Target, a bacterial single-stranded DNA-binding protein: MAVGRGTLNKVLLIGRLGADPEYRVAPNGAPVVNFNLATNIVWRDQEGNQQERTDWHRVVAWRQLAETANQFLKKGSRVYVEGRLQTRTYEDRNGVRRWVTEVVAEKIQFLDTKGEVTVEEEPAPPPPEMLEESPEEDIPF

Starting binder: GEEEEFEEAAEELSELFRGLTEEYDDRYEALKRRGEDDEATKQALYNDYERDWDDAWYDFKRARQ

This is the structural model for those sequences.
Amino acid sequence: MAVGRGTLNKVLLIGRLGADPEYRVAPNGAPVVNFNLATNIVWRDQEGNQQERTDWHRVVAWRQLAETANQFLKKGSRVYVEGRLQTRTYEDRNGVRRWVTEVVAEKIQFLDTKGEVTVEEEPAPPPPEMLEESPEEDIPF
Amino acid sequence: GEEEEFEEAAEELSELFRGLTEEYDDRYEALKRRGEDDEATKQALYNDYERDWDDAWYDFKRARQ
Repeated sequence: MAVGRGTLNKVLLIGRLGADPEYRVAPNGAPVVNFNLATNIVWRDQEGNQQERTDWHRVVAWRQLAETANQFLKKGSRVYVEGRLQTRTYEDRNGVRRWVTEVVAEKIQFLDTKGEVTVEEEPAPPPPEMLEESPEEDIPF
Repeated sequence: GEEEEFEEAAEELSELFRGLTEEYDDRYEALKRRGEDDEATKQALYNDYERDWDDAWYDFKRARQ
């Protein structure tokens, strides 16, 4: 990927998560998280009537951002996201080419009222990995 | 209202995510039980999961235009 001079690719969003983040470790070992962020847009139509619509954005975060997002975000969380647009193609289940545009997060700030947590705030190294509420994640190899 | 529509959309996304995640986890565990969890096979399963996720996302977005 090449970055041309005179271009800018920056996205700034404040919104709410529609579902818990989807956390995975990609086959290359990198943690990745996906979440859906809702924002509201208001405009006036050609008849002068005020309209309002919720837009949904797919946000992807990698590595440290992914781990932090998975730890602190949940359905309904209000978050500030800073990142860039990335458009990719894939073939759907019928072989049809589709385009998906995502926001690749570069900074995430949690805006919940019980306490703001920034991406740059990183807790001490994780405690022993034995602490969990679900047994699925402790399958050893 | 707006809040009610958000909640309905959020619930739809949450159920969709859970379904895809559960299917992927089940298939991954099956690979491990059969000893078929080599890198190429794990990559293929992950790609199927990503496509299923992308399809669900595409359909969700289109229904709400």

All structures and binding effects described here are computed predictions, not measurements.

## Trial 1

What do E2M and S14N, both in the binder's first helix, do to the starting design?

Predicted affinity is about the same, so neither is kept. Binder Glu2 lies against the target's like-charged Glu52, and Ser14 only grazes target Ala19. Methionine would remove that repulsion, but the variant cannot be placed reliably, so its contacts are unknown.

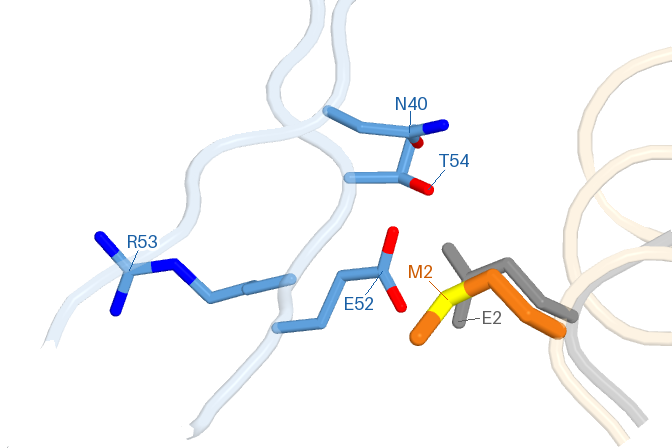
E2M near target Asn40 and Glu52, with the old side chain gray, the new one orange and target residues blue. Here and below, any dashes link polar atoms that lie close in one sampled model; the discussion ignores those that don't recur across predictions.

## Trial 2

How does the starting design fare with F17W and D25S?

It ranks worse, and both are dropped. Phe17, in the first helix, rests on target Glu22, while Asp25, in the second, has no steady partner. Tryptophan may be too bulky here, though the variant's position is too uncertain to tell.

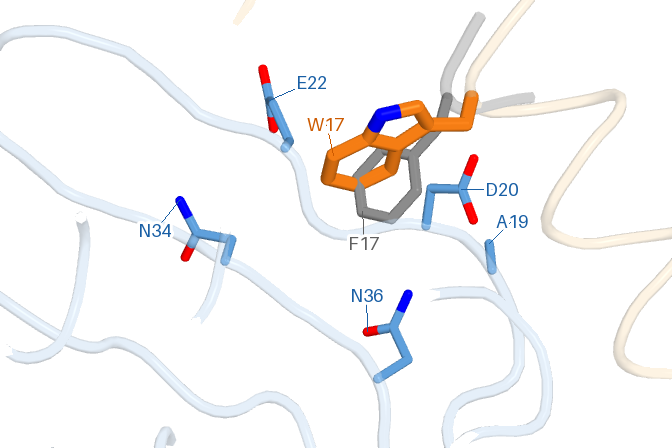
F17W with target Glu22, Asn34 and Asn36.

## Trial 3

What follows from Y46W and D55V in the third helix?

This variant is expected to be a weaker binder and is set aside. Binder Tyr46 lies against target Arg24, Ala26 and Pro27, while Asp55 hydrogen-bonds to target Tyr90 and forms a salt bridge with Arg93. No dependable pose emerges, but valine's side chain can make neither polar link, which may contribute.

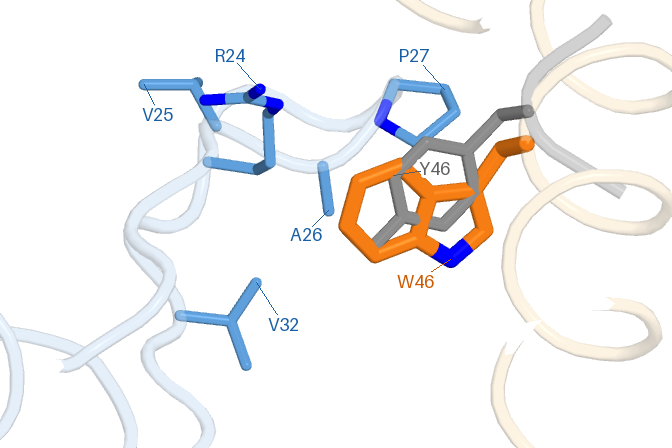
Y46W with target Arg24, Ala26 and Pro27.

## Trial 4

What is the effect of combining E7A, K32E, Y49M and W53F?

Predicted affinity is lower, so the starting design stays. Alanine cannot keep binder Glu7's salt bridge to target Lys75. Tyr49, against target Arg24, and Trp53, against target Asn34 and Arg58, both shrink, while Lys32 has no steady contact to lose. With the new arrangement uncertain, the cause remains open.

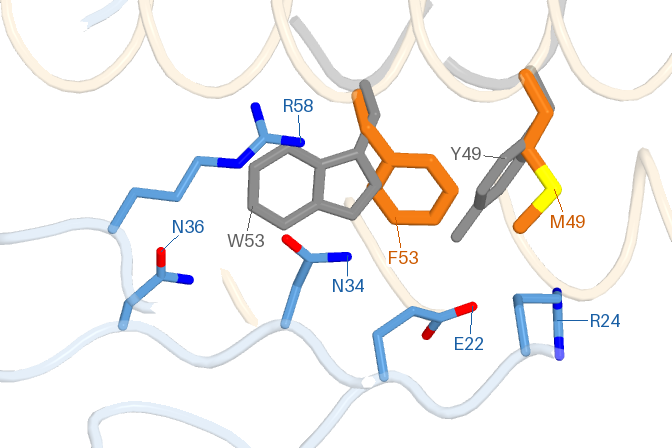
W53F and Y49M, laid onto the earlier pose, with target Arg24, Asn34 and Arg58.

## Trial 5

How do E3I, D25E, Y58R and F60L compare with the starting design?

They give a poorer predicted binder and are discarded. Binder Glu3 pairs with target Arg16, Tyr58 hydrogen-bonds to target Arg98, and Phe60 leans on target Trp56. Isoleucine removes a complementary charge, and arginine at 58 could repel Arg98, though no trustworthy pose confirms either idea.

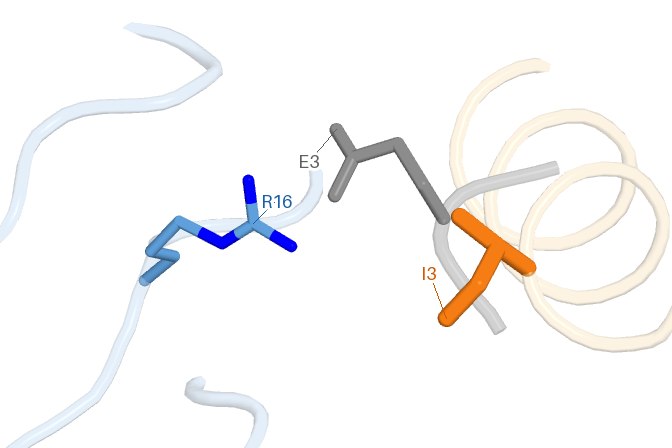
E3I, laid onto the earlier pose, with target Arg16.

## Trial 6

What happens with E50Q and K61M in the third helix?

Predicted affinity is higher, and this becomes the running best. Binder Glu50 has no steady contact, whereas Gln50 brushes target Arg58 and Arg88. Met61 gives up lysine's hydrogen bond to the backbone of target Trp56 and only skims that residue. These faint contacts do not explain the gain.

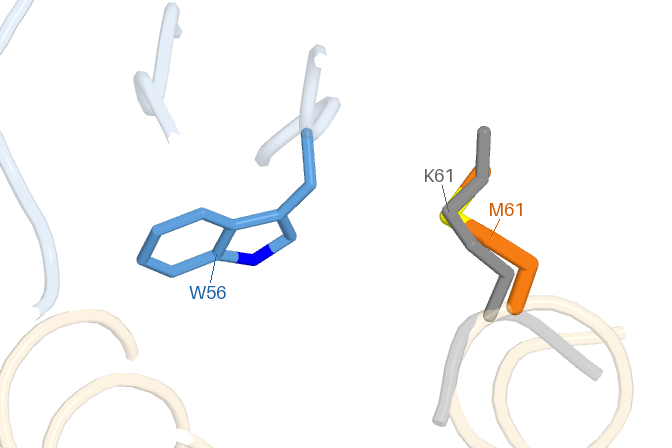
K61M with target Trp56.

## Trial 7

How does the running best respond to E5L, Y24S, E39D and Y46R?

It ranks worse, and none is retained. Binder Glu5 and Glu39 hardly reach the target, but Tyr24 rests on target Arg24, and Tyr46 on target Ala26 and Pro27. Removing both rings may cost useful packing, although the variant's pose is unresolved.

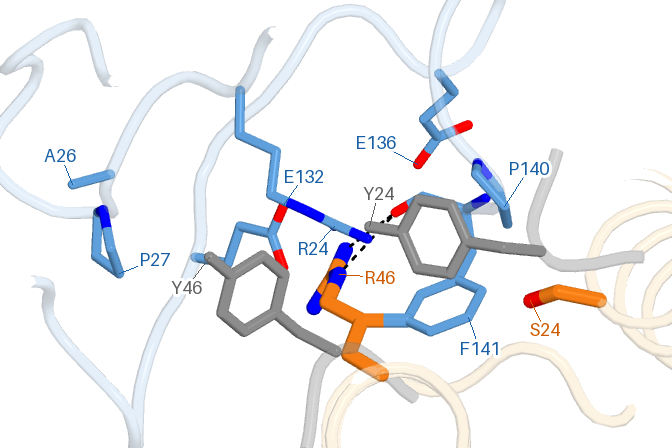
Y46R and Y24S with target Arg24, Ala26 and Pro27.

## Trial 8

What comes of the aromatic replacements Y49W and Y58H?

Predicted affinity is essentially unchanged, and the running best stands. Binder Trp49 settles against target Arg24, which tyrosine only grazes. His58 reproduces tyrosine's packing and hydrogen bond with target Arg98, suggesting that a smaller polar ring can do the same job.

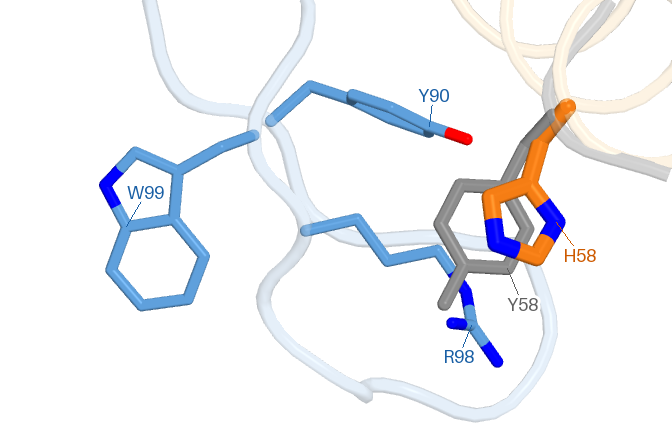
Y58H with target Tyr90 and Arg98.

## Trial 9

Where do E2K, D25F, Y58F and M61R leave the design?

It is expected to be a much weaker binder, so all are dropped. In the running best, binder Asp25 forms a salt bridge with target Arg24 and Tyr58 hydrogen-bonds to target Arg98, and phenylalanine can do neither. Lys2 and Arg61 also add positive charge toward an arginine-rich surface. Without a reliable pose, these remain possible causes only.

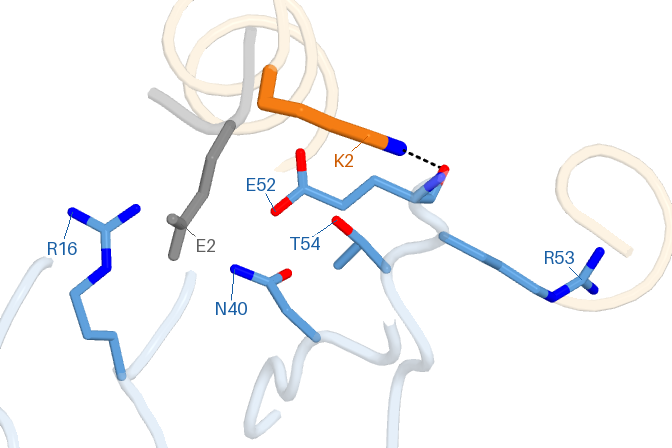
E2K with target Arg16, Asn40 and Glu52.

## Trial 10

What do E2Y, E3Q, D54V and W57Q do together?

They are predicted to destabilize the complex and are not kept. Binder Glu3 pairs with target Arg16, and Asp54 with target Arg58 and Arg88, while Trp57 covers target Asn36, Trp56, His57 and Arg58. The new contacts are uncertain, but neutralizing acids that face arginines is a plausible cost.

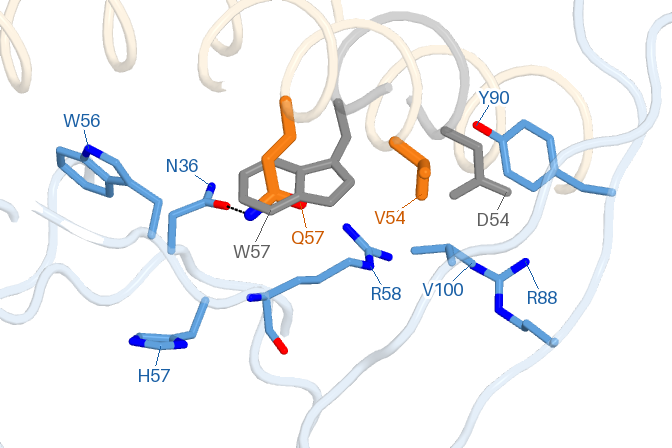
W57Q and D54V with target Trp56, Arg58 and Arg88.

## Trial 11

How do W57E and R64Q, toward the binder's end, affect it?

The variant ranks about level, leaving the running best in place. Binder Glu57 loses tryptophan's packing on target Trp56 and His57 but gains a hydrogen bond to Asn36 and a salt bridge with Arg58. Binder Gln64 sits against target Trp56, which arginine only brushes. Polar bonds seem able to offset the lost ring.

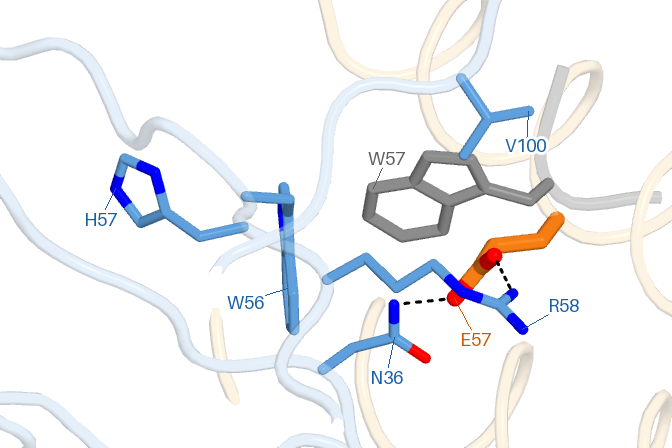
W57E with target Asn36, Trp56 and Arg58.

## Trial 12

What is the result of R18K, in a loop, with W53Q, in the third helix?

Predicted affinity is much higher, making this the running best. Binder residue 18 has no steady contact before or after. Trp53 lies against target Asn34 and Arg58, whereas Gln53 hydrogen-bonds to both Glu22 and Arg58, and binder Phe17 now packs against that pair. An amide can donate to the acid and accept from the arginine, so W53Q is the likelier cause, though it is not tested alone.

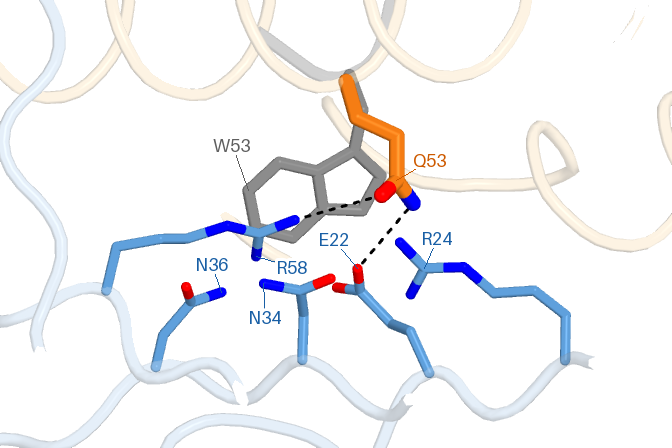
W53Q with target Glu22, Asn34 and Arg58.

## Trial 13

How does the running best fare with F6S and F17Y in the first helix?

The result is a poorer predicted binder and is not carried forward. Binder Phe6 fits among target Arg16, Leu17, Gly18, Ala38 and Trp56, while serine offers just a hydrogen bond to Trp56. Binder Tyr17 keeps packing on target Glu22 but leaves Arg58, and Glu3 loses its salt bridge to target Arg16. Either replacement could be responsible.

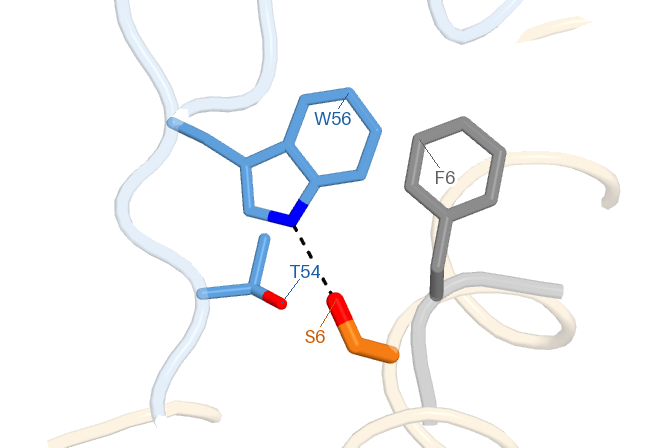
F6S with target Thr54 and Trp56, the old binder laid onto the new pose.

## Trial 14

What about F6E combined with Y58F?

Predicted affinity hardly moves, so the running best remains. Binder Glu6 trades the ring's packing for a hydrogen bond to target Trp56, and the Glu3 salt bridge again disappears. Binder Phe58 still rests on target Arg98 without hydrogen-bonding. New contacts elsewhere, including binder Ala10 on target Trp56, may compensate. Losing the ring at 6 is thus not always costly, which casts some suspicion on F17Y in the previous trial.

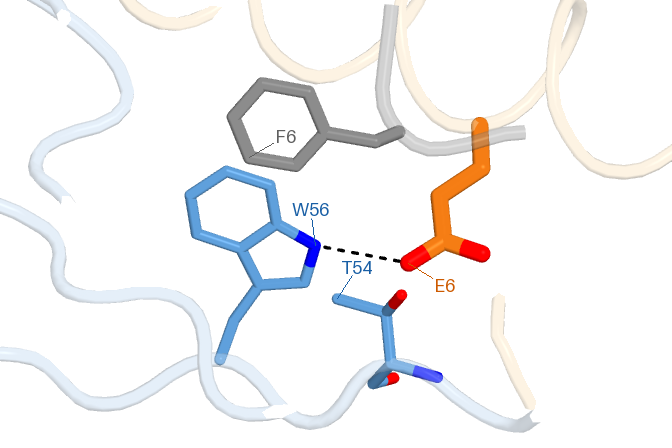
F6E with target Thr54 and Trp56, the old binder laid onto the new pose.

## Trial 15

What happens when F6S and F17Y are joined by Q53D and D54N?

The design ranks far worse, and all are discarded. Binder Ser6 again hydrogen-bonds to target Trp56, and Tyr17 now does so to target Arg58. Binder Asp53 forms a salt bridge with Arg58 but sits near the like-charged target Glu22. Asn54 reduces the salt bridge with target Arg88 to a hydrogen bond. The steeper fall than in trial 13 suggests that the amide suits 53 and the acid 54.

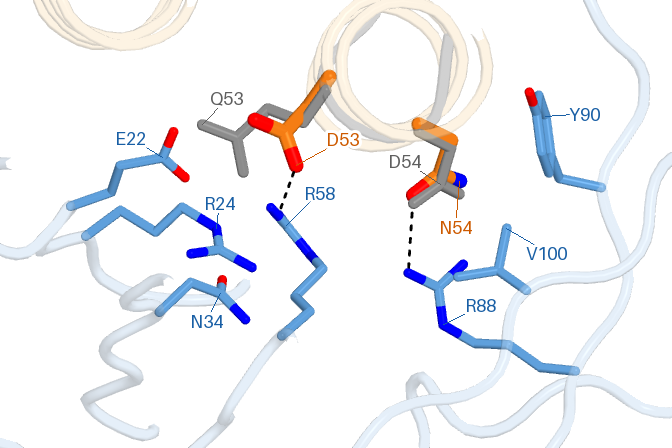
D54N and Q53D with target Glu22, Arg58 and Arg88.

## Trial 16

How do E2K, E3L, F17R and Q65E compare with the running best?

Predicted affinity is far lower, and none is kept. Binder Lys2 loses glutamate's contacts with target Asn40 and Glu52, and Leu3 cannot pair with target Arg16. Binder Arg17 keeps target Glu22 but not Arg58, while residue 65 stays free. Binder Ala9 and Leu13 also leave target Trp56, suggesting that the first helix sits less snugly.

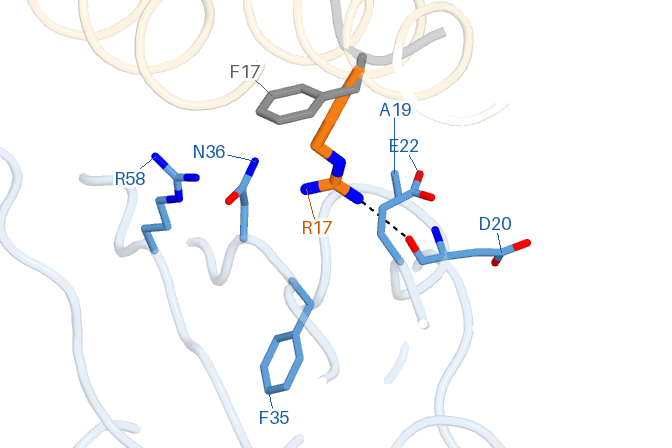
F17R with target Glu22, Asn36 and Arg58.

## Trial 17

What do F6Y, D25Y, Q50N and D52Q bring?

They are predicted to stabilize the complex, and all are kept. Binder Tyr6 preserves most of phenylalanine's packing and adds a hydrogen bond to the backbone of target Leu17. Unlike aspartate, binder Tyr25 rests on target Arg24 and hydrogen-bonds to the backbone of Tyr23. Asn50 retains glutamine's hydrogen bond to Arg24. Binder residue 52 loses its salt bridge with target Arg93, but Asp59 gains one. The tyrosines plausibly help, though neither is isolated.

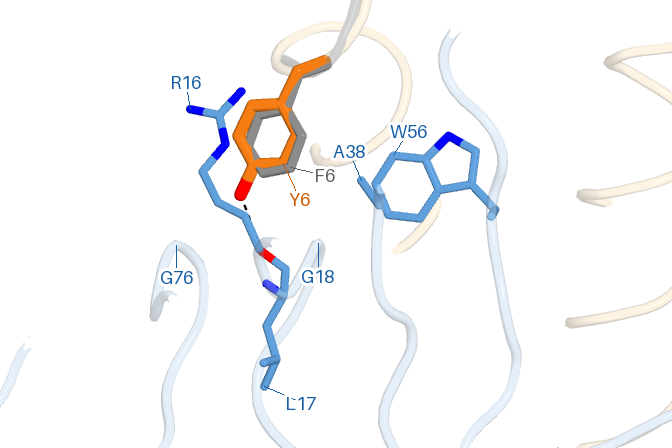
F6Y with target Arg16, Leu17, Ala38 and Trp56.

## What the predictions favor

The best design overall comes from trial 17 and ranks far better than the start, carrying F6Y, R18K, D25Y, Q50N, D52Q, W53Q and K61M.

Final binder: GEEEEYEEAAEELSELFKGLTEEYYDRYEALKRRGEDDEATKQALYNDYNRQQDDAWYDFMRARQ

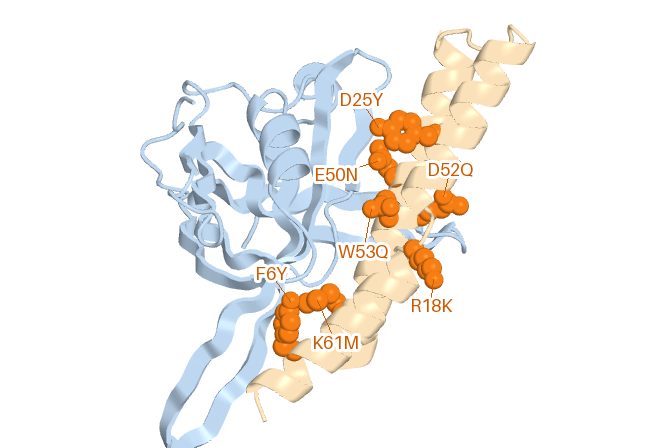
The final complex, target pale blue and binder pale orange, with side chains that differ from the start as orange spheres.

The predictions favor a binder that meets this target's exposed arginines with acids, amides and rings. The strongest lead is a neutral amide at binder position 53, beside Phe17, facing the target's oppositely charged Glu22 and Arg58. Acids at binder positions 54, 55 and 59 complement target Arg88 and Arg93, and tyrosines at 24, 25, 46 and 49 cover the target stretch from Arg24 to Pro27. Binder Tyr6, Ala9, Leu13, Trp57 and Phe60 gather around target Trp56. There is some latitude, since glutamate at 6 or 57, and histidine or phenylalanine at 58, appear in variants with unchanged predicted affinity.

The changes to avoid are an acid at 53 next to target Glu22, loss of the acids at 3, 54 or 55, and replacement of Phe17 or Tyr46. Each appears only in poorer predicted binders, but always alongside other replacements, so these cautions are inferences.